The binder covered a largely helical face of its target, a bacterial Nudix hydrolase domain-containing protein, where a patch of leucine, valine and alanine side chains is bordered by charged and polar groups. The starting design was a helical minibinder of 94 residues.

Target: MQPNRIRPLAIGVFRHDSRILVFEGCDPVTQQTFYRPPGGGIEFGEYGHQALAREIREEIGAEIDGVCYLGTLENIFTLNGRPGHEIVRVYAASFVAQAFYERPEFDGREDDGSRFRCLWQPLAAFVTGQARLVPEELLALLGQGAGHVA

Starting binder: MRRRSRAERVRRKIVAAEILLLEELASESKDPEVRRILREAWREGARHFRRGDLEAAFRALDRALEDPEVRREFGEIIPDFEEVLEEFRERARR

Here is the predicted structure of the unmutated complex.
């Protein structure tokens, strides 16, 4: 039995027209849809901002700039019936290429070749609970960091 | 960060959403006076929010959302946003 681990992650918050870029996930056990900003695990020897740039390049094929640290969140959850525990470093960032801001959706790709959908989701949808944003405290963190928009 | 009640988490989400909305509207406004009103409100709201004073944050943000000139320029966005927040508040009382 593999022991549970706390995972360090870096995620990027990209803002455009009162929307943020998120990918859509679904818990196959509960059938709940959730949304989180793109990013991924921080590797040994990597700073969080380096991990973010690498993950965005790998997943989306994009270069980023204007990276600004916003804060760190704890995310403790259950997904697919299994416990998860993450320490999530959160950054504001911008895409270098404007094309990413002009498309309402585009595909991302995991290391295993699976695809996921990235979309510009309105902030209001997360407030009402129409769309579930994770980590749970992310919206509050964004409000605390207002004024440092990249 | 200490663990918060469900009601407190809801109120924090509302404040954050208002701050982010006003910040965005300030960047879009074509009227210098409206821009000033929005900037003053979201910056003051954010200061109160960072120190945990949600009531003061709400008061600062609501002043801008209720401003007649702000509502004139953003007359469709603000009422739609307010309807969404009111629905959320009703559900959060459970």
């Amino acid at each position: 039995m593999q022991p549970n681990r706390i995972r360090p992650l870096a995620i990027g918050v990209f803002r455009h027209d009162s929307r943020i870029l998120v990918f859509e996930g679904c818990d196959p056990v509960t059938q709940q849809t959730f949304y989180r900003p793109p990013g991924g695990g921080i590797e040994f020897g990597e700073y969080g901002h380096q991990a973010l740039a690498r993950e965005i390049r790998e997943e989306i094929g994009a270069e980023i700039d204007g990276v600004c640290y916003l804060g760190t969140l704890e995310n403790i959850f259950t997904l697919n019936g299994r416990p998860g525990h993450e320490i999530v470093r959160v950054y504001a960032a911008s895409f270098v290429a404007q094309a990413f801001y002009e498309r309402p959706e585009f595909d991302g790709r995991e290391d295993d070749g699976s695809r996921f959908r990235c979309l510009w989701q309105p902030l209001a949808a997360f407030v009402t609970g129409q769309a579930r944003l994770v980590p749970e405290e992310l919206l509050a963190l964004l409000g605390q960091g207002a004024g440092h928009v990249a | 960060m200490r663990r918060r009640s469900r009601a407190e988490r809801v109120r924090r989400k509302i404040v954050a959403a208002e701050i982010l909305l006003l910040e965005e509207l300030a960047s879009e406004s074509k009227d210098p006076e409206v821009r000033r009103i929005l900037r003053e409100a979201w910056r003051e709201g954010a200061r109160h929010f960072r120190r945990g004073d949600l009531e003061a944050a709400f008061r600062a943000l609501d002043r801008a959302l209720e401003d007649p000139e702000v509502r004139r320029e953003f007359g469709e966005i603000i009422p739609d946003f307010e309807e969404v927040l009111e629905e959320f508040r009703e559900r959060a009382r459970r």

All structures and binding outcomes here came from computed models of the complex, not from measurements. Each mutant was made from, and compared with, the best design so far, called the baseline. Substitutions always refer to the binder, and target residues are marked as such.

## Mutant 1

Leu20Phe, Glu23Asp and Val84Ala came together. Leu20 had rested against target Leu123, Leu142 and Gly143, Glu23 had formed a salt bridge with target Arg15, and Val84 had touched target Thr128. For this trio, the prediction was looser binding. No reliable complex emerged, though the shorter aspartate may have struggled to reach the arginine.

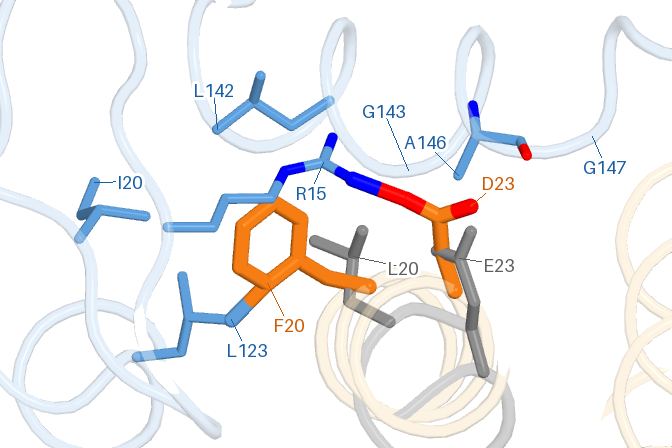
Leu20Phe and Glu23Asp near target Arg15, Leu123 and Leu142, with old side chains gray, new ones orange and target residues blue. These views use one predicted model apiece and draw its polar contacts as dashes; the text follows the consensus of the predictions, so the two can differ.

## Mutant 2

Leu20Phe returned with Glu24Ser and Phe81His. Glu24 had lain against target Ser18 and the similarly charged Asp17, and Phe81 against target Ala124. The binder bearing these substitutions was predicted to engage more tightly, and became the baseline.

Phe20 contacted target Arg15, Ile20, Leu123 and Leu142, Ser24 hydrogen-bonded to target Arg15, and His81 made no lasting contact. Fuller packing and relief of charge repulsion may both have helped. Since Phe20 appeared in both mutants so far, its companions evidently mattered.

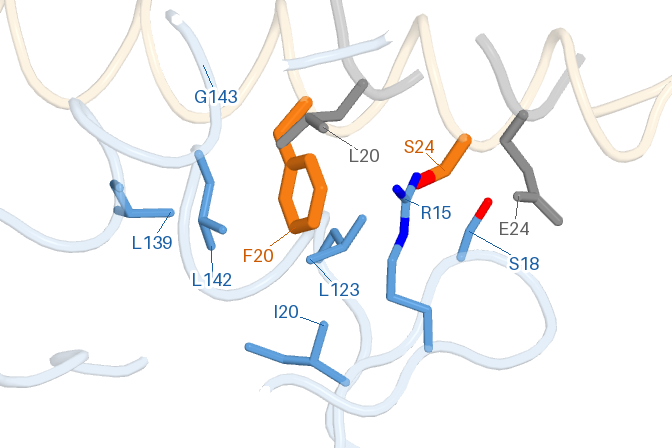
Leu20Phe and Glu24Ser near target Arg15, Ser18, Ile20, Leu123 and Leu142.

## Mutant 3

Glu18Asp, Glu23Pro and Glu83Ile replaced glutamates that had met target Val127, Arg15 and Thr128, respectively. Against the baseline, modelled binding was judged far worse, with no dependable placement. Proline cannot form a salt bridge and lacks the backbone hydrogen that helices rely on, so it may also have distorted helix 1.

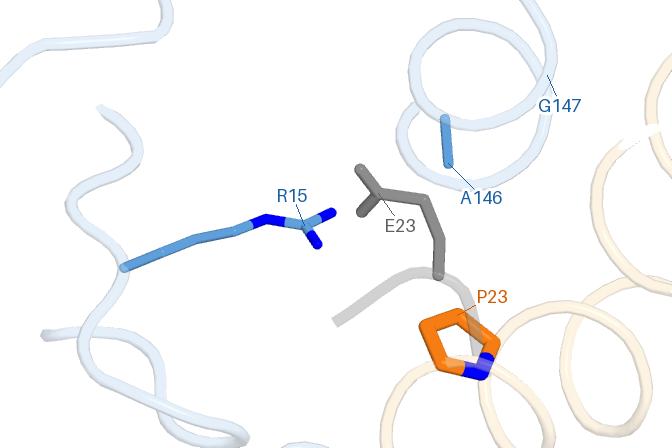
Glu23Pro near target Arg15, Ala146 and Gly147.

## Mutant 4

Glu18Arg, Ile19Thr and Glu83Gln altered residues lying against target Val127, Gly143 and Thr128, respectively. The combination appeared strongly detrimental to predicted binding, and its geometry was uncertain. Glycine leaves backbone exposed for a neighbor to cover, which small, polar threonine may have done less well than isoleucine.

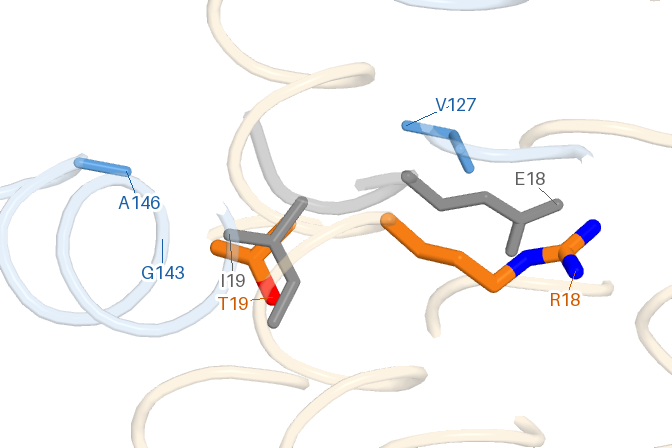
Ile19Thr and Glu18Arg near target Val127, Gly143 and Ala146.

## Mutant 5

Ile14Tyr was paired with Glu28Lys. Ile14 had grazed target Val127, while Glu28, close to target Asp17, had hydrogen-bonded to the side chain and backbone of target Ser18. Here, binding was predicted to be much looser. The new contacts were unresolved, but losing those hydrogen bonds, or adding tyrosine's bulk, may have outweighed any attraction between lysine and aspartate.

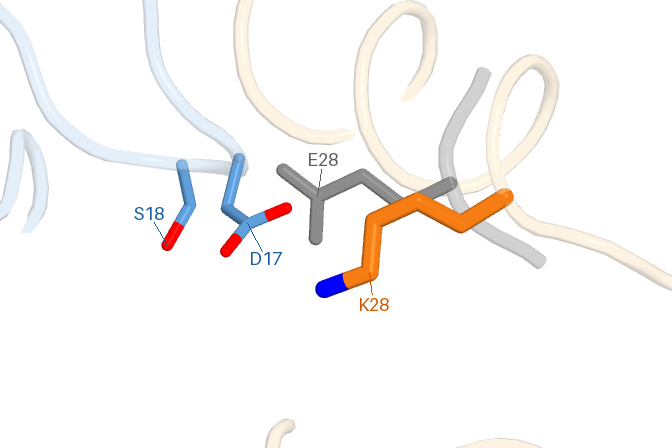
Glu28Lys near target Asp17 and Ser18.

## Mutant 6

Arg51Ala, in helix 2, and Ile78Leu, in a loop, changed residues with no persistent target contact. The binder carrying both was computed to engage more tightly, and became the baseline. Ala51 still had no steady partner, Leu78 brushed target Ala124, and Glu23 gained a hydrogen bond to the backbone of target Gly147. These small differences did not clearly explain the gain.

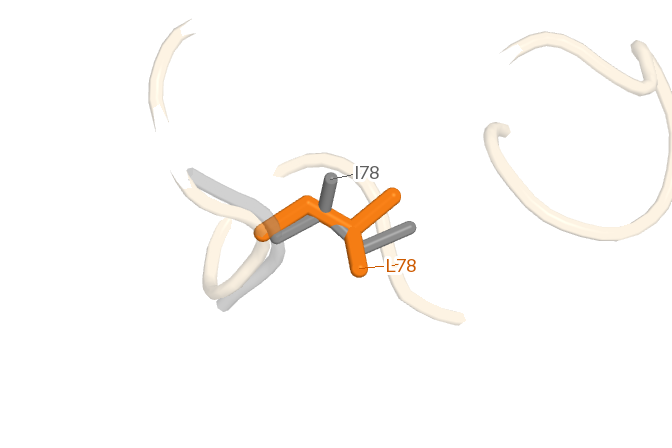
Ile78Leu, with no target residue close enough to be drawn.

## Mutant 7

Ser24Phe and Glu28Arg replaced the hydrogen-bonding partners of target Arg15 and Ser18, respectively. Compared with the baseline, predicted binding was far worse, and the binder could not be placed reliably. Two large side chains probably fitted poorly along this polar edge.

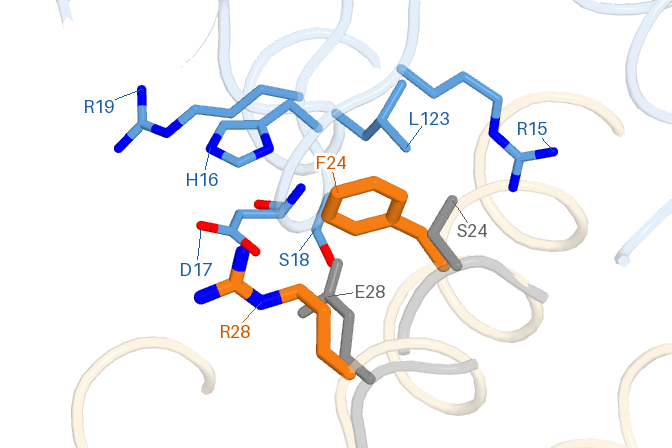
Ser24Phe and Glu28Arg, overlaid on the earlier design's pose, near target Arg15, Asp17 and Ser18.

## Mutant 8

Lys13Asn, Ala17Met and Phe20Trp all fell in helix 1. Lys13 had formed a salt bridge with target Glu136, Ala17 had nestled against target Val127 and Leu139, and Phe20 had covered the patch around target Leu123. The set appeared highly detrimental to computed binding. No trustworthy arrangement emerged; crowding at the center and loss of the charge pair were both plausible causes.

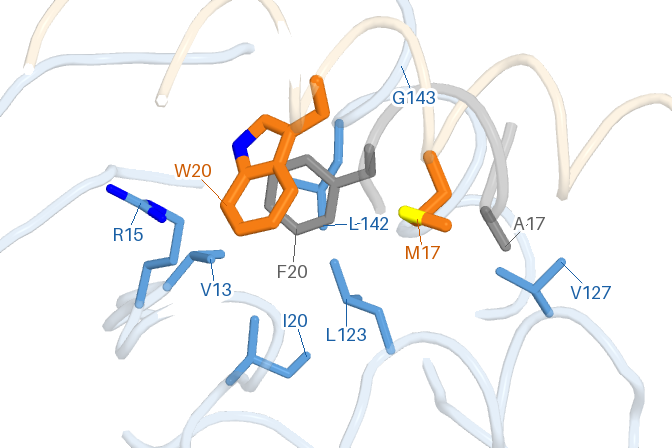
Phe20Trp and Ala17Met near target Ile20, Leu123, Val127 and Leu142.

## Mutant 9

Ile19Val and Glu83Pro changed residues resting on target Gly143 and Thr128, respectively. With this pair, much looser binding was predicted. The binder shifted, leaving Val19 skimming target Gly143 and Ala146, and Pro83 without a steady partner. Lys13 gained a salt bridge to target Glu137, but Ala16, Glu18 and Phe20 each lost packing. A shorter side chain, a proline in helix 5, or both may have unseated it.

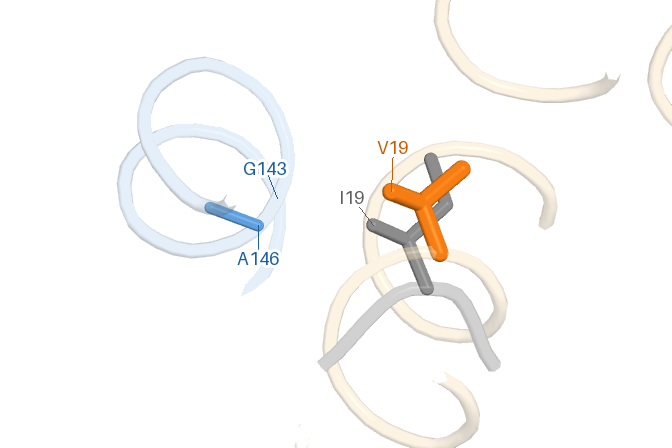
Ile19Val near target Gly143 and Ala146.

## Mutant 10

Ala46Gln came with Glu82Lys. Ala46, in helix 2, had only just reached target Gly143, and Glu82 had no regular contact. The resulting binder was predicted to engage far more tightly, and became the baseline.

Gln46 hydrogen-bonded to the backbone of target Gly143, Gln144 and Ala146, while Lys82 found no steady partner and Phe20 and Phe49 lost some packing. Helix ends expose unpaired backbone groups that suit glutamine's amide. This was the likelier source of the gain, although neither substitution was tried alone.

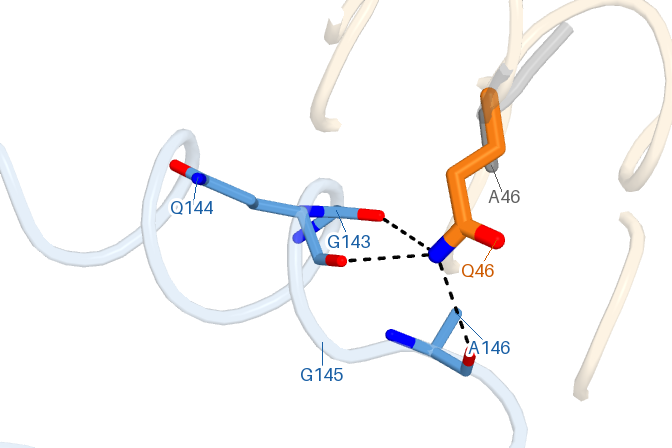
Ala46Gln near target Gly143, Gln144, Gly145 and Ala146.

## Mutant 11

Phe20Leu, Leu21Met and Val84Gln changed hydrophobic contacts: Phe20 with target Arg15, Leu123 and Leu142, Leu21 with target Leu123, and Val84, by now, with target Val127. Modelled binding was judged far worse than the baseline's, with no clear docking position. A smaller residue at 20 and a polar one at 84 may have covered the nonpolar patch poorly.

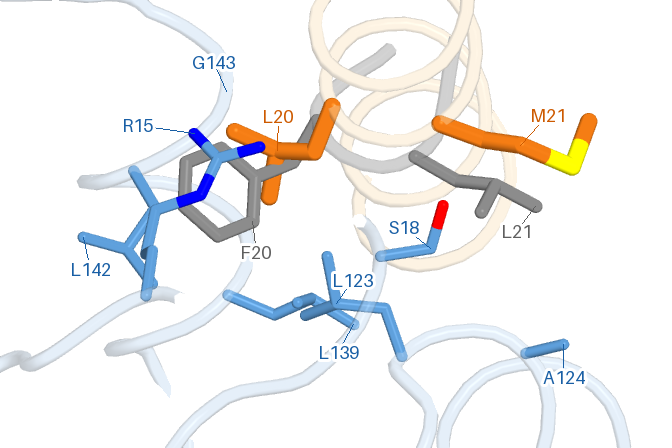
Phe20Leu and Leu21Met near target Arg15, Leu123 and Leu142.

## Mutant 12

Lys13Val replaced the salt-bridge partner of target Glu136, and Asp80Leu a loop residue without stable contacts. Together they appeared very harmful to predicted binding. The complex was too uncertain to interpret, but valine's inability to pair with glutamate was a possible cause.

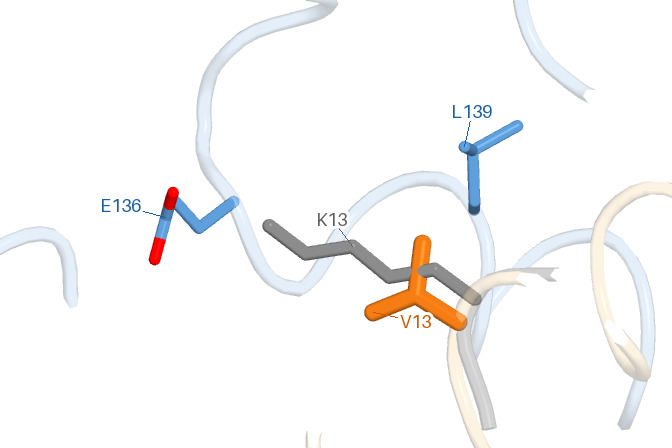
Lys13Val, overlaid on the earlier design's pose, near target Glu136 and Leu139.

## Mutant 13

Lys13Val was tried again, with Phe88Tyr at a position no longer steadily touching the target. For this pairing, the model indicated much looser binding. The binder moved: Val13 lightly touched target Glu136, Leu139 and Ala140, Tyr88 hydrogen-bonded to the backbone of target Phe126, and Phe20 left target Arg15. Every mutant lacking Lys13 had fared badly, suggesting that its salt bridge helped position helix 1.

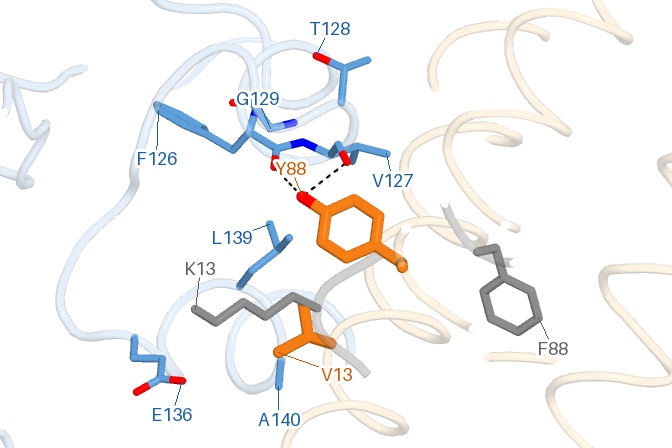
Lys13Val and Phe88Tyr near target Phe126, Glu136, Leu139 and Ala140.

## Mutant 14

Ile19Val again shortened the residue over target Gly143, now alongside Leu54Ala in helix 3, which had no consistent target contact. This binder was expected to engage far less tightly, and no credible placement was found. The result fitted a need for isoleucine at 19, although trimming Leu54 might have weakened the binder's own fold.

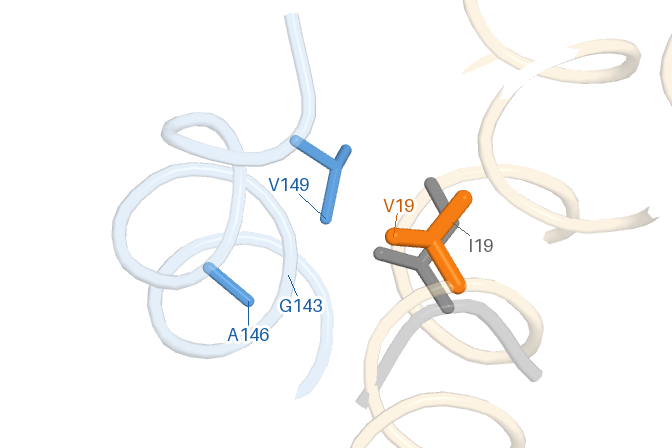
Ile19Val near target Gly143, Ala146 and Val149.

## Mutant 15

Glu28Ile and Arg50Gly replaced residues that, in this baseline, hydrogen-bonded to target Ser18 and the backbone of target Gln144, respectively. Computed binding was rated far worse, and the contacts could not be assigned. Neither new residue has a hydrogen-bonding side chain, and flexible glycine may also have loosened helix 2.

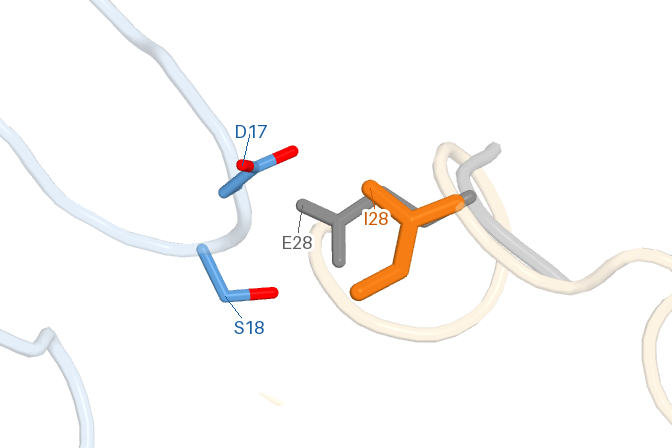
Glu28Ile, overlaid on the earlier design's pose, near target Asp17 and Ser18.

## Mutant 16

Leu21Met accompanied Phe49Asn. Leu21 had leaned on target Leu123, and Phe49 on target Ala140 and Gln144. The pair appeared severely detrimental to modelled binding, leaving the orientation in doubt. Asparagine probably could not replace the ring's broad surface, though Met21, shared with mutant 11, was also suspect.

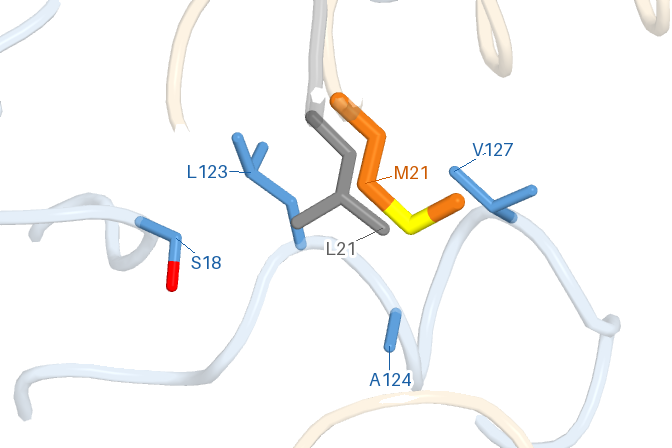
Leu21Met near target Leu123, Ala124 and Val127.

## Mutant 17

Ile14Ala was combined with Trp42Tyr. Ile14 had made glancing contact with target Val127, and Trp42 had lain across target Ala146 and Gly147. The prediction was much looser binding, with no convincing complex. Tyrosine's smaller ring may have covered that loop less well, or Ile14 may have supported the binder's fold.

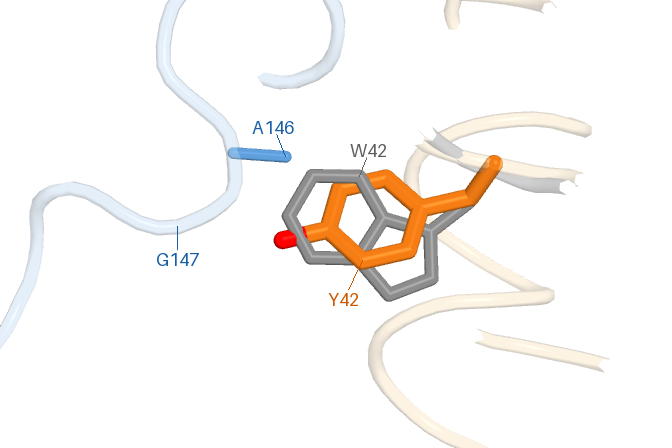
Trp42Tyr, overlaid on the earlier design's pose, near target Ala146 and Gly147.

## What the predictions favor

The best design was mutant 10, carrying Leu20Phe, Glu24Ser, Ala46Gln, Arg51Ala, Ile78Leu, Phe81His and Glu82Lys. Its interface was modelled with confidence, and its predicted binding was far better than the starting design's.

Final binder: MRRRSRAERVRRKIVAAEIFLLESLASESKDPEVRRILREAWREGQRHFRAGDLEAAFRALDRALEDPEVRREFGEILPDHKEVLEEFRERARR

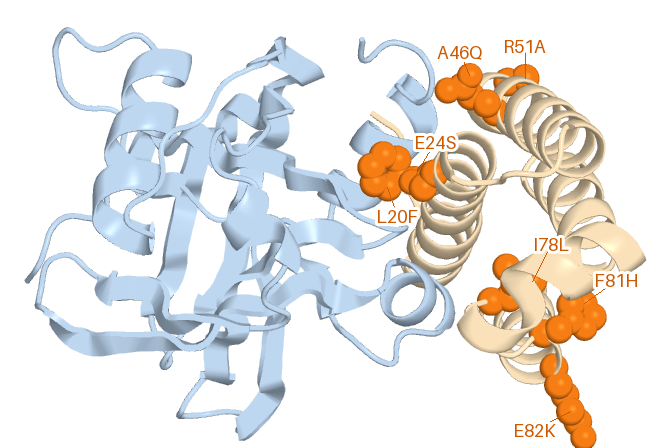
The final complex, with the target pale blue, the binder pale orange and side chains that differ from the start as orange spheres.

Because substitutions came in groups, preferences at single positions remain inferences. The predictions favor a nonpolar center on helix 1, with small Ala17 and larger Ile19, Phe20 and Leu21 covering the surface around target Leu123, Val127 and Gly143. Around it, they favor polar partners: Lys13 for target Glu136, Glu23 and Ser24 for target Arg15, and Glu28 for target Ser18. On helix 2, they favor aromatic Trp42 and Phe49, with Gln46 and Arg50 bonding to exposed target backbone.

They argue against prolines within the contacting helices, extra bulk at 17 or 24, smaller side chains at the main packing positions, and giving up hydrogen bonds merely to match a nearby charge.